Target, a bacterial DUF309 domain-containing protein: MTKNKTEEDYLLDGIDLFNSRKFYAAHDSWEYLWTEYPLKDSLFIQGLIQLSVAYFHITNLNLTGSKNLFNKSLPKLKKFPSSHRNINVEEIIILAEKSLNKVIDIDKVNQFDWSLVPQIKLKK

Starting nanobody: QVQLVESGGGLVQAGGSLRLSCAASGYTFGINAMGWFRQAPGKEREGVAAMNFILETPLYADSVKGRFTISRDKGKNTVYLQMDSLKPEDTATYYCAARRRSLSGGEFQHWGQGTQVTVSS

The two are predicted to dock like this:
């Protein structure tokens, strides 16, 4: 029945993957969206990709890479309203900042608190 | 069609520096990485440095780490390769390349004509 995924499908599939903590796959879905669609808000999608890769780096034992990607993602997401594409961006930013602060404070990835990972929720 | 235009190659003494530049023009939509490859006579083409435009992270071949720096004009499809502490083994034709496909297994699809870098001892 469904033949081709739409722009919205790639966004939503990435959200589902991110919320399932499949961070590499989430970045793949959002990277395809960024690459193949003429987005007016490509900076927002880039911020989501970088966020997902920041969490991926924690699962991949790379705290330095994680810090770098949080620091790139957060300024991009902060350029958007608290609700954008029906996503609660403010909540994502709050939890991403807490995640970054935790990554800075720890020496080993098993010290990370996974409750700090946002669930990307659609408003309304 | 995308066009890649390289400049900055030349002859330099060992220990010297060169700066290559590459500008992408034409249909640049969806370019998500640009980088530099090189090929010396009788050798296979090898990756030198690349800039991931989405993650904004550089990647370097081990042989050039600490000596070469890739950079990008902010928000543009122009990349530079600053080559310091050049060695005779850096002598090669340097090619700019661009990629439009997903990072997970995508190859560079678009190539410049190449610029010669020759490092004399």
């Amino acid at each position: 029945m469904t033949k081709n995924k739409t722009e919205e499908d790639y966004l939503l599939d990435g959200i589902d993957l991110f919320n399932s903590r499949k961070f590499y796959a989430a970045h793949d879905s959002w990277e395809y969206l960024w690459t193949e669609y003429p987005l007016k808000d490509s900076l927002f999608i880039q911020g989501l990709i970088q966020l997902s890769v920041a969490y991926f780096h924690i699962t991949n034992l790379n705290l330095t890479g994680s810090k770098n990607l949080f620091n790139k993602s957060l300024p991009k997401l902060k350029k958007f309203p608290s609700s954008h594409r029906n996503i609660n961006v403010e909540e994502i930013i709050i939890l991403a900042e807490k995640s970054l602060n935790k990554v800075i404070d720890i020496d080993k990835v098993n010290q990370f608190d996974w409750s700090l990972v946002p669930q990307i929720k659609l408003k309304k | 069609q995308v066009q890649l235009v390289e400049s900055g190659g030349g002859l330099v003494q060992a220990g010297g520096s060169l700066r290559l530049s590459c500008a992408a023009s034409g249909y640049t939509f969806g370019i998500n990485a640009m980088g530099w490859f090189r090929q010396a006579p009788g050798k296979e083409r090898e990756g030198v440095a690349a800039m991931n435009f989405i993650l904004e992270t550089p990647l370097y071949a081990d042989s050039v780490k600490g000596r070469f720096t890739i950079s990008r004009d902010k928000g543009k499809n122009t990349v530079y390769l600053q080559m310091d502490s050049l060695k005779p083994e850096d002598t090669a034709t340097y090619y700019c390349a661009a990629r439009r496909r997903s990072l997970s297994g995508g190859e560079f699809q678009h190539w410049g004509q190449g610029t010669q870098v020759t490092v004399s001892s």

Numbering runs sequentially along each chain, without an antibody scheme. The target site is mostly helical, running from Glu31 and Trp34 through a short loop at Tyr37 and Pro38 to Ile49, Val53, Leu69 and two lysines, Lys72 and Lys76.

In the starting binder's CDR1, Phe29 rests against that loop. In CDR2, Ile54 lies against target Glu31, Trp34 and Ile49, Leu55 covers target Val53 and Leu69, and Glu56 forms a salt bridge with target Lys76. Every structure and outcome here is computed, with no assay behind it. Replacements always refer to the binder, and the starting design is the initial running best.

## Candidate 1

Q: What do p.Asn32Ser in CDR1 and p.Arg100Lys in CDR3 do?

A: Predicted affinity increases, and both are carried forward. Binder Ser32 gives up the hydrogen bond that asparagine made to target Thr35, while Lys100, like the arginine, only grazes that threonine. Binder Phe29 now packs against Thr35 too. The smaller serine may let CDR1 settle closer, but neither replacement is tested alone.

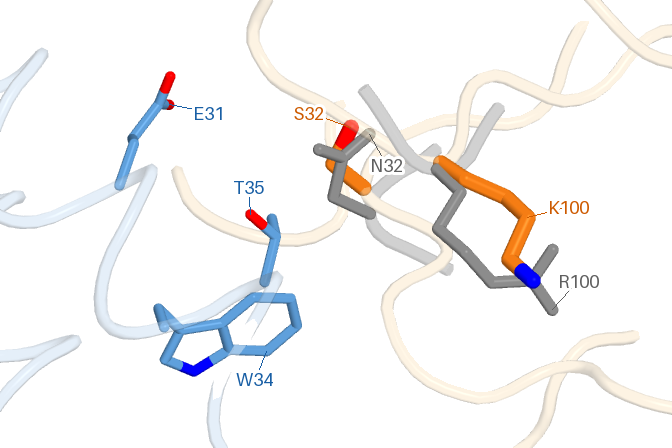
p.Asn32Ser and p.Arg100Lys near target Glu31, Trp34 and Thr35, with old side chains gray, new ones orange and target residues blue. In every panel, a dashed line is a polar contact in that particular model; only those that persist from model to model count as bonds in the text.

## Candidate 2

Q: How does the design respond to p.Phe29Leu with p.Lys100Tyr?

A: Predicted affinity is far lower than for the running best. Binder Phe29 lay against target residues Thr35 through Pro38, a stretch that leucine merely brushes. Tyr100 stays as peripheral as the lysine was, so the lost ring is the likelier cause.

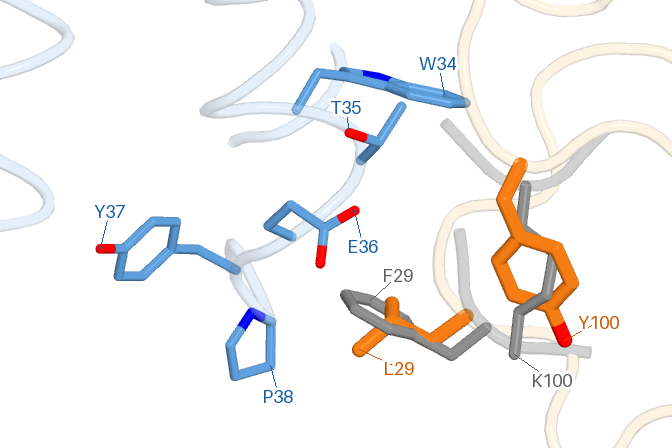
p.Phe29Leu and p.Lys100Tyr beside target Trp34 through Pro38.

## Candidate 3

Q: What follows from p.Phe29Tyr, p.Leu55Phe, p.Arg101Lys and p.Ser102Gly?

A: The set is predicted to be strongly deleterious. Binder Tyr29 keeps the loop contacts but loses target Thr35, and Phe55 extends its reach to target Ile49. In CDR3, Lys101 remains marginal, and Gly102 lacks serine's hydrogen bond to target Glu31. These modest shifts do not readily explain so large a drop.

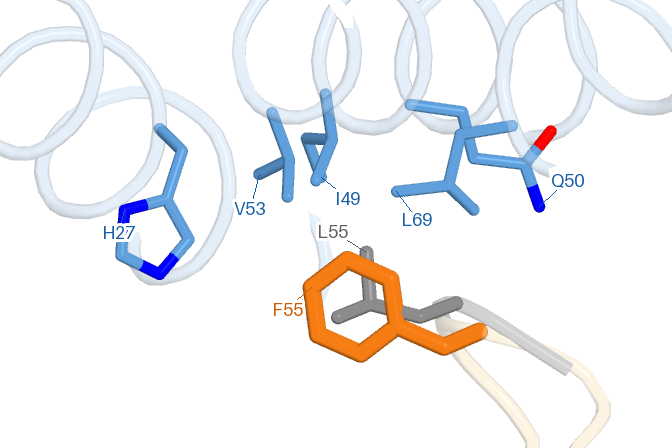
p.Leu55Phe among target His27, Ile49, Gln50, Val53 and Leu69.

## Candidate 4

Q: How do p.Ser32Val, p.Phe53Tyr, p.Leu55Lys and p.Lys100Arg fare together?

A: Predicted affinity decreases sharply, and the nanobody cannot be placed reliably. Binder positions 32 and 100 had only slight contacts, and Phe53 bonded to target Gln46 through its backbone. Lysine at 55 would bring charge to the nonpolar target Val53 and Leu69, a plausible cause among the four.

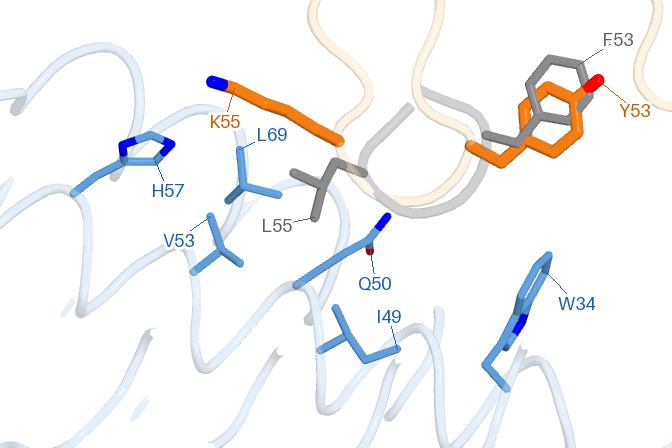
p.Leu55Lys and p.Phe53Tyr, overlaid on the earlier pose, near target Trp34, Ile49, Val53 and Leu69.

## Candidate 5

Q: What about p.Gly30Ala, p.Phe53Gly, p.Arg101Leu and p.Ser102Arg?

A: These are predicted to be highly deleterious, leaving no trustworthy pose. Binder Gly30 and Arg101 were at the fringe of the interface, while Ser102 bonded to target Gln46's neighbour in the site, Glu31. Glycine at 53 could loosen the CDR2 backbone that holds target Gln46, though no single replacement can be blamed.

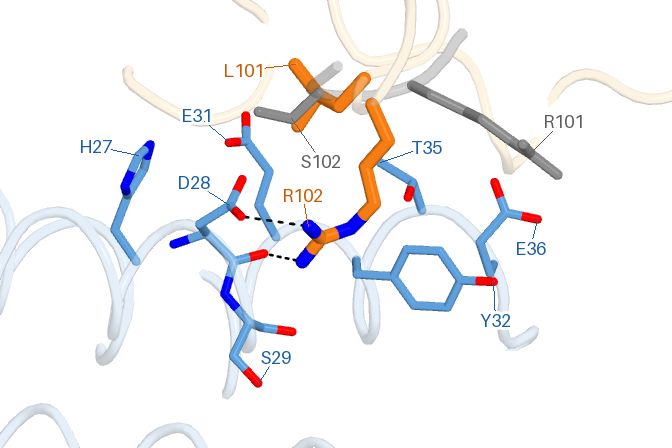
p.Arg101Leu and p.Ser102Arg near target Asp28, Glu31, Tyr32, Thr35 and Glu36.

## Candidate 6

Q: What is the effect of p.Gly30Ser with p.Arg101Glu?

A: Predicted affinity is much lower. Binder Ser30 presses against target Thr35, which Phe29 loses. Glu101 fits more closely than arginine did, against target Glu31 and Thr35, but sets a negative charge beside Glu31. Repulsion may outweigh the added contact.

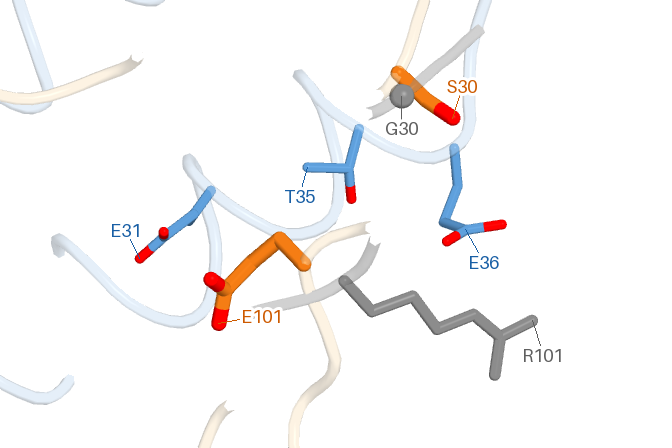
p.Arg101Glu and p.Gly30Ser beside target Glu31, Thr35 and Glu36.

## Candidate 7

Q: What does p.Leu55Asp do on its own?

A: It is predicted to be severely deleterious, and the binding pose becomes uncertain. The leucine covered target Val53 and Leu69. Aspartate is shorter and charged, and shedding its water against two hydrocarbon side chains is probably costly. Here the loss belongs to one replacement.

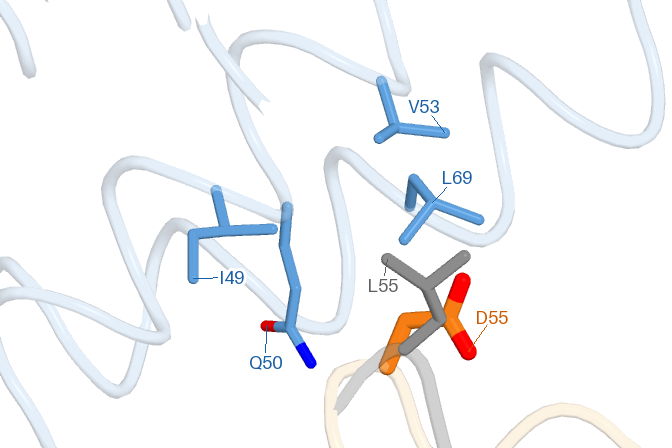
p.Leu55Asp, overlaid on the earlier pose, with target Ile49, Gln50, Val53 and Leu69.

## Candidate 8

Q: And p.Leu55Val combined with p.Glu56Asn?

A: Predicted affinity decreases steeply, with no dependable pose. Valine is nonpolar but may be too short for target Val53 and Leu69. Binder Glu56 bonded to target Gln50 and Lys72 and paired with Lys76, a salt bridge that neutral asparagine cannot make. Either change could matter.

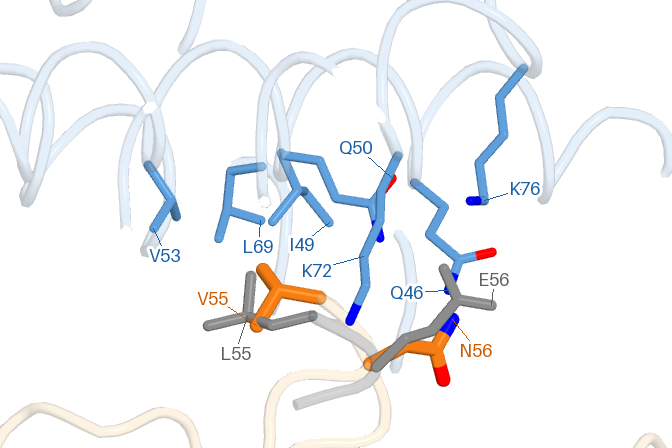
p.Leu55Val and p.Glu56Asn near target Gln50, Val53, Leu69, Lys72 and Lys76.

## Candidate 9

Q: Where do p.Phe53Ala, p.Ile54Val, p.Leu55Arg and p.Ser102Gly lead?

A: To far lower predicted affinity and an unresolved pose. The binder's side chains at 53 and 54 shrink, the latter where isoleucine met target Trp34 and Ile49. Position 55 takes on charge, and 102 loses the hydroxyl available to target Glu31. Erosion of CDR2's nonpolar surface is a reasonable explanation.

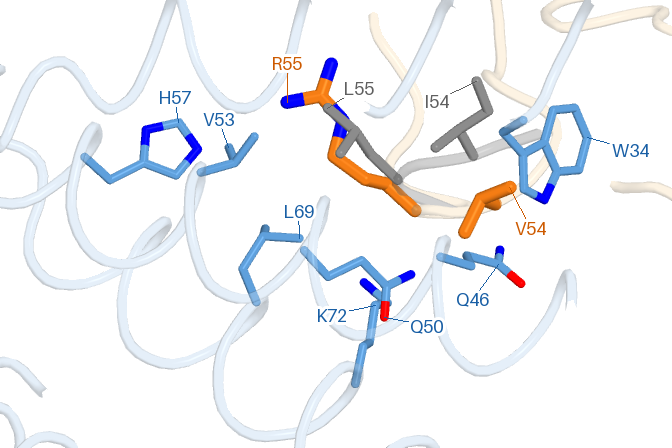
p.Leu55Arg and p.Ile54Val, overlaid on the earlier pose, near target Trp34, Gln46, Val53 and Leu69.

## Candidate 10

Q: What comes of p.Thr57Ile, p.Arg101Ser, p.Ser102Ile and p.Leu103Ala?

A: The combination is predicted to be neutral, so candidate 1 remains the running best. Binder position 57 still only skims the target, Ser101 loses arginine's faint contacts, and 103 stays clear. Ile102 trades a hydrogen bond for packing against target Asp28, Glu31 and Tyr32. This part of CDR3 appears fairly accommodating.

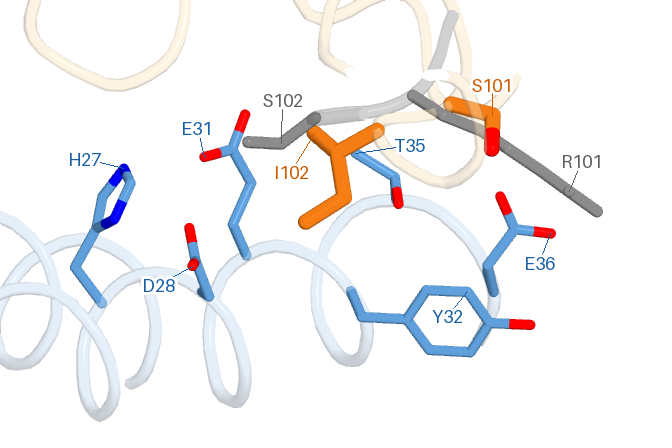
p.Ser102Ile and p.Arg101Ser near target Asp28, Glu31, Tyr32 and Thr35.

## Candidate 11

Q: How do p.Phe29His, p.Leu55Ile, p.Glu56Trp and p.Thr57Ile compare?

A: Predicted affinity is far lower, and no convincing pose emerges. Besides the peripheral position 57, three of the binder's main contacts change at once. A smaller, more polar ring replaces the one against target Pro38, the side chain over target Val53 changes shape, and the partner of target Lys76 disappears. Their shares cannot be separated.

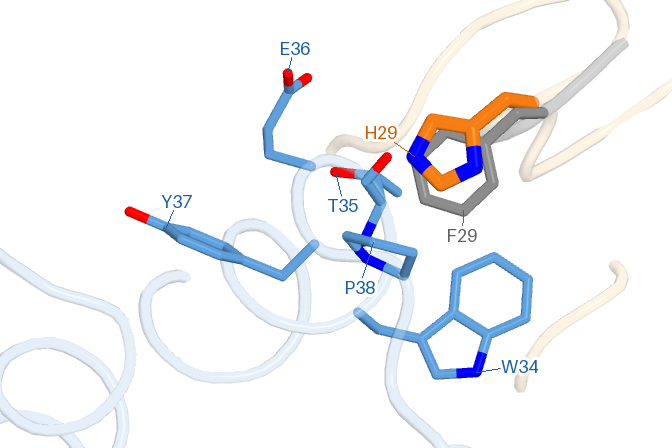
p.Phe29His, overlaid on the earlier pose, beside target Trp34 through Pro38.

## Candidate 12

Q: What happens with p.Thr28Asn, p.Gly30Arg, p.Ser104Gly and p.Gly106Asn?

A: The set is predicted to be beneficial, and all four enter the running best. Where binder Gly30 just grazed target Thr35, arginine lies against target Trp34 and hydrogen-bonds to the backbone of Trp34 and Tyr37. Its long side chain, rich in donors, suits the carbonyls exposed where a helix ends.

Binder Arg101 gains target Tyr32 and Thr35, and Ser102 adds a backbone bond to target Glu31, although Phe29 loses Thr35. The other three replacements make no lasting contact, so Arg30 is the likeliest contributor, though it is never isolated.

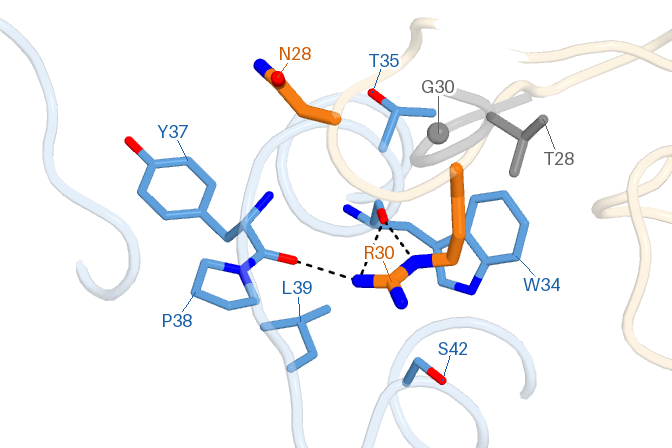
p.Gly30Arg and p.Thr28Asn near target Trp34, Tyr37, Pro38 and Ser42.

## Candidate 13

Q: What does p.Phe29Leu do alone in this background?

A: Predicted affinity decreases greatly. Leucine loses the ring's hold on target Tyr37 and Pro38 and only brushes Thr35 and Glu36. Elsewhere, binder Arg101 switches its salt bridge from target Glu36 to Asp28, and binder Leu55 and Ser102 each lose a backbone bond. A flat aromatic face seems to suit the target's proline and steady the wider interface.

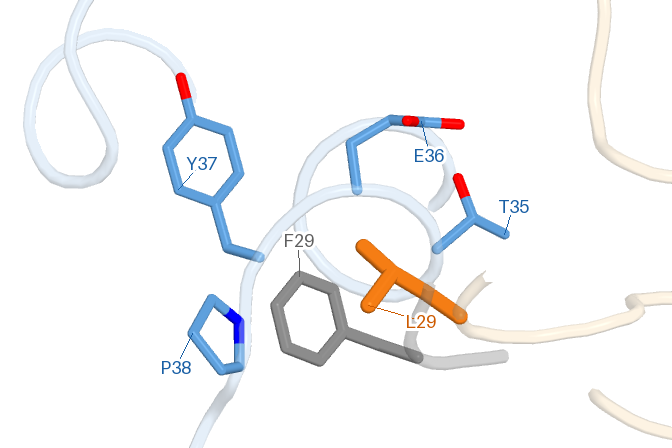
p.Phe29Leu beside target Thr35, Glu36, Tyr37 and Pro38.

## Candidate 14

Q: What do p.Lys100Arg and p.Arg101Asn change?

A: They are predicted to be neutral and are not kept. In the running best, binder Lys100 and Arg101 both form salt bridges with target Glu36. Arg100 preserves one, while Asn101 substitutes hydrogen bonds to target Thr35 and Glu36, and CDR1 gains bonds to the same two residues. These gains may simply offset the lost charge pair.

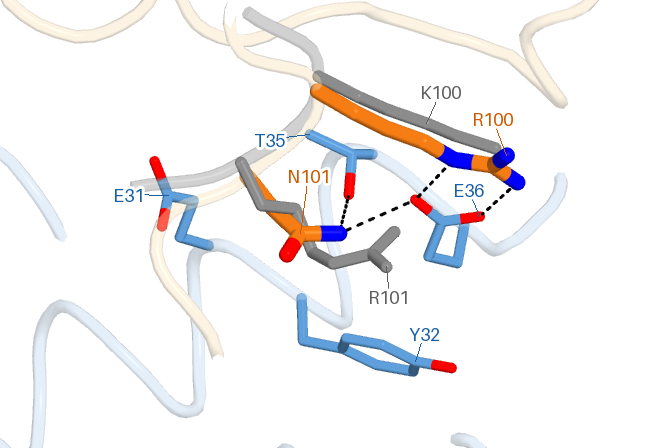
p.Arg101Asn and p.Lys100Arg near target Glu31, Tyr32, Thr35 and Glu36.

## Candidate 15

Q: What results from p.Ile31Tyr with p.Lys100His?

A: The pair is predicted to be strongly deleterious. Binder Tyr31, like isoleucine, hardly reaches target Trp34, and His100 makes a hydrogen bond to target Glu36 in place of a salt bridge. Binder Arg101 shifts toward target Asp28, and Phe29 loses target Tyr37 and Pro38. The bulky tyrosine may distort CDR1, but the histidine could also contribute.

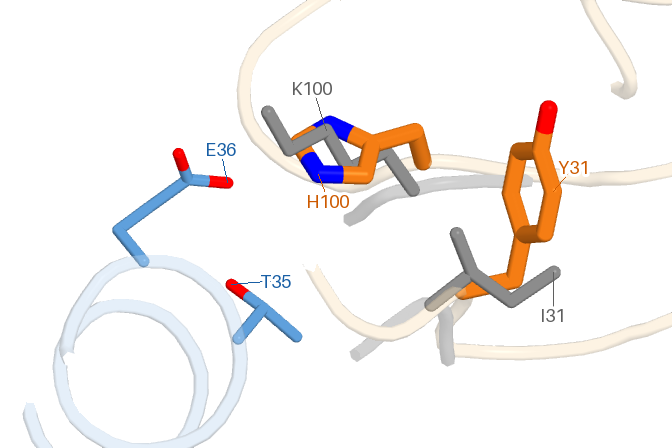
p.Lys100His and p.Ile31Tyr near target Thr35 and Glu36.

## Candidate 16

Q: What is the effect of p.Ser102Asp alone?

A: Predicted affinity is higher, and the replacement is kept. Aspartate retains the backbone bond to target Glu31 but loses serine's side-chain bond. Binder Arg30 gains target Ser42, Lys100 exchanges its salt bridge for contacts with target Thr35, and Arg101 loses some packing. The contacts do not clearly explain the gain, especially with a new acid so near a target glutamate.

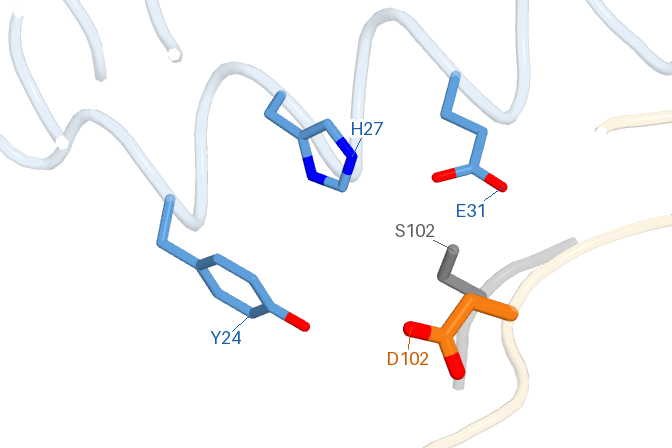
p.Ser102Asp with target Tyr24, His27 and Glu31.

## What the target wants

Candidate 16 is the best design overall, with a confidently modelled interface and far higher predicted affinity than the start. It combines the replacements of candidates 1, 12 and 16.

Final nanobody: QVQLVESGGGLVQAGGSLRLSCAASGYNFRISAMGWFRQAPGKEREGVAAMNFILETPLYADSVKGRFTISRDKGKNTVYLQMDSLKPEDTATYYCAARKRDLGGNEFQHWGQGTQVTVSS

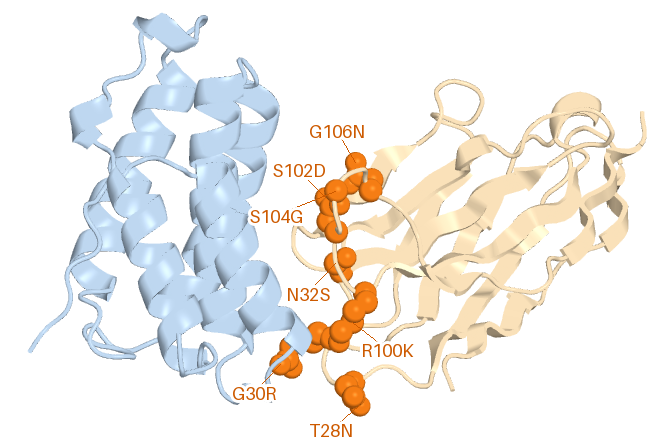
The final complex, target pale blue and binder pale orange, with side chains that differ from the start as orange spheres.

In CDR1, the predictions favor phenylalanine at binder position 29, against target Tyr37 and Pro38, and probably arginine at 30, reaching the target backbone near Trp34. In CDR2 they favor the original residues: Phe53 and Ile54 with backbone bonds to target Gln46, nonpolar Ile54 and Leu55 over the target's hydrophobic patch, and acidic Glu56 toward target Lys76. Every candidate altering these four fares much worse, though only position 55 is tested alone.

CDR3 has more latitude. The predictions favor lysine or arginine at binder position 100, a basic or neutral polar residue at 101 near target Glu36, and aspartate at 102. They argue most directly against leucine at 29 and aspartate at 55. With less certainty, they also disfavor positive charge at 55, an acid at 101, and any change that pulls Phe29 off the target's loop.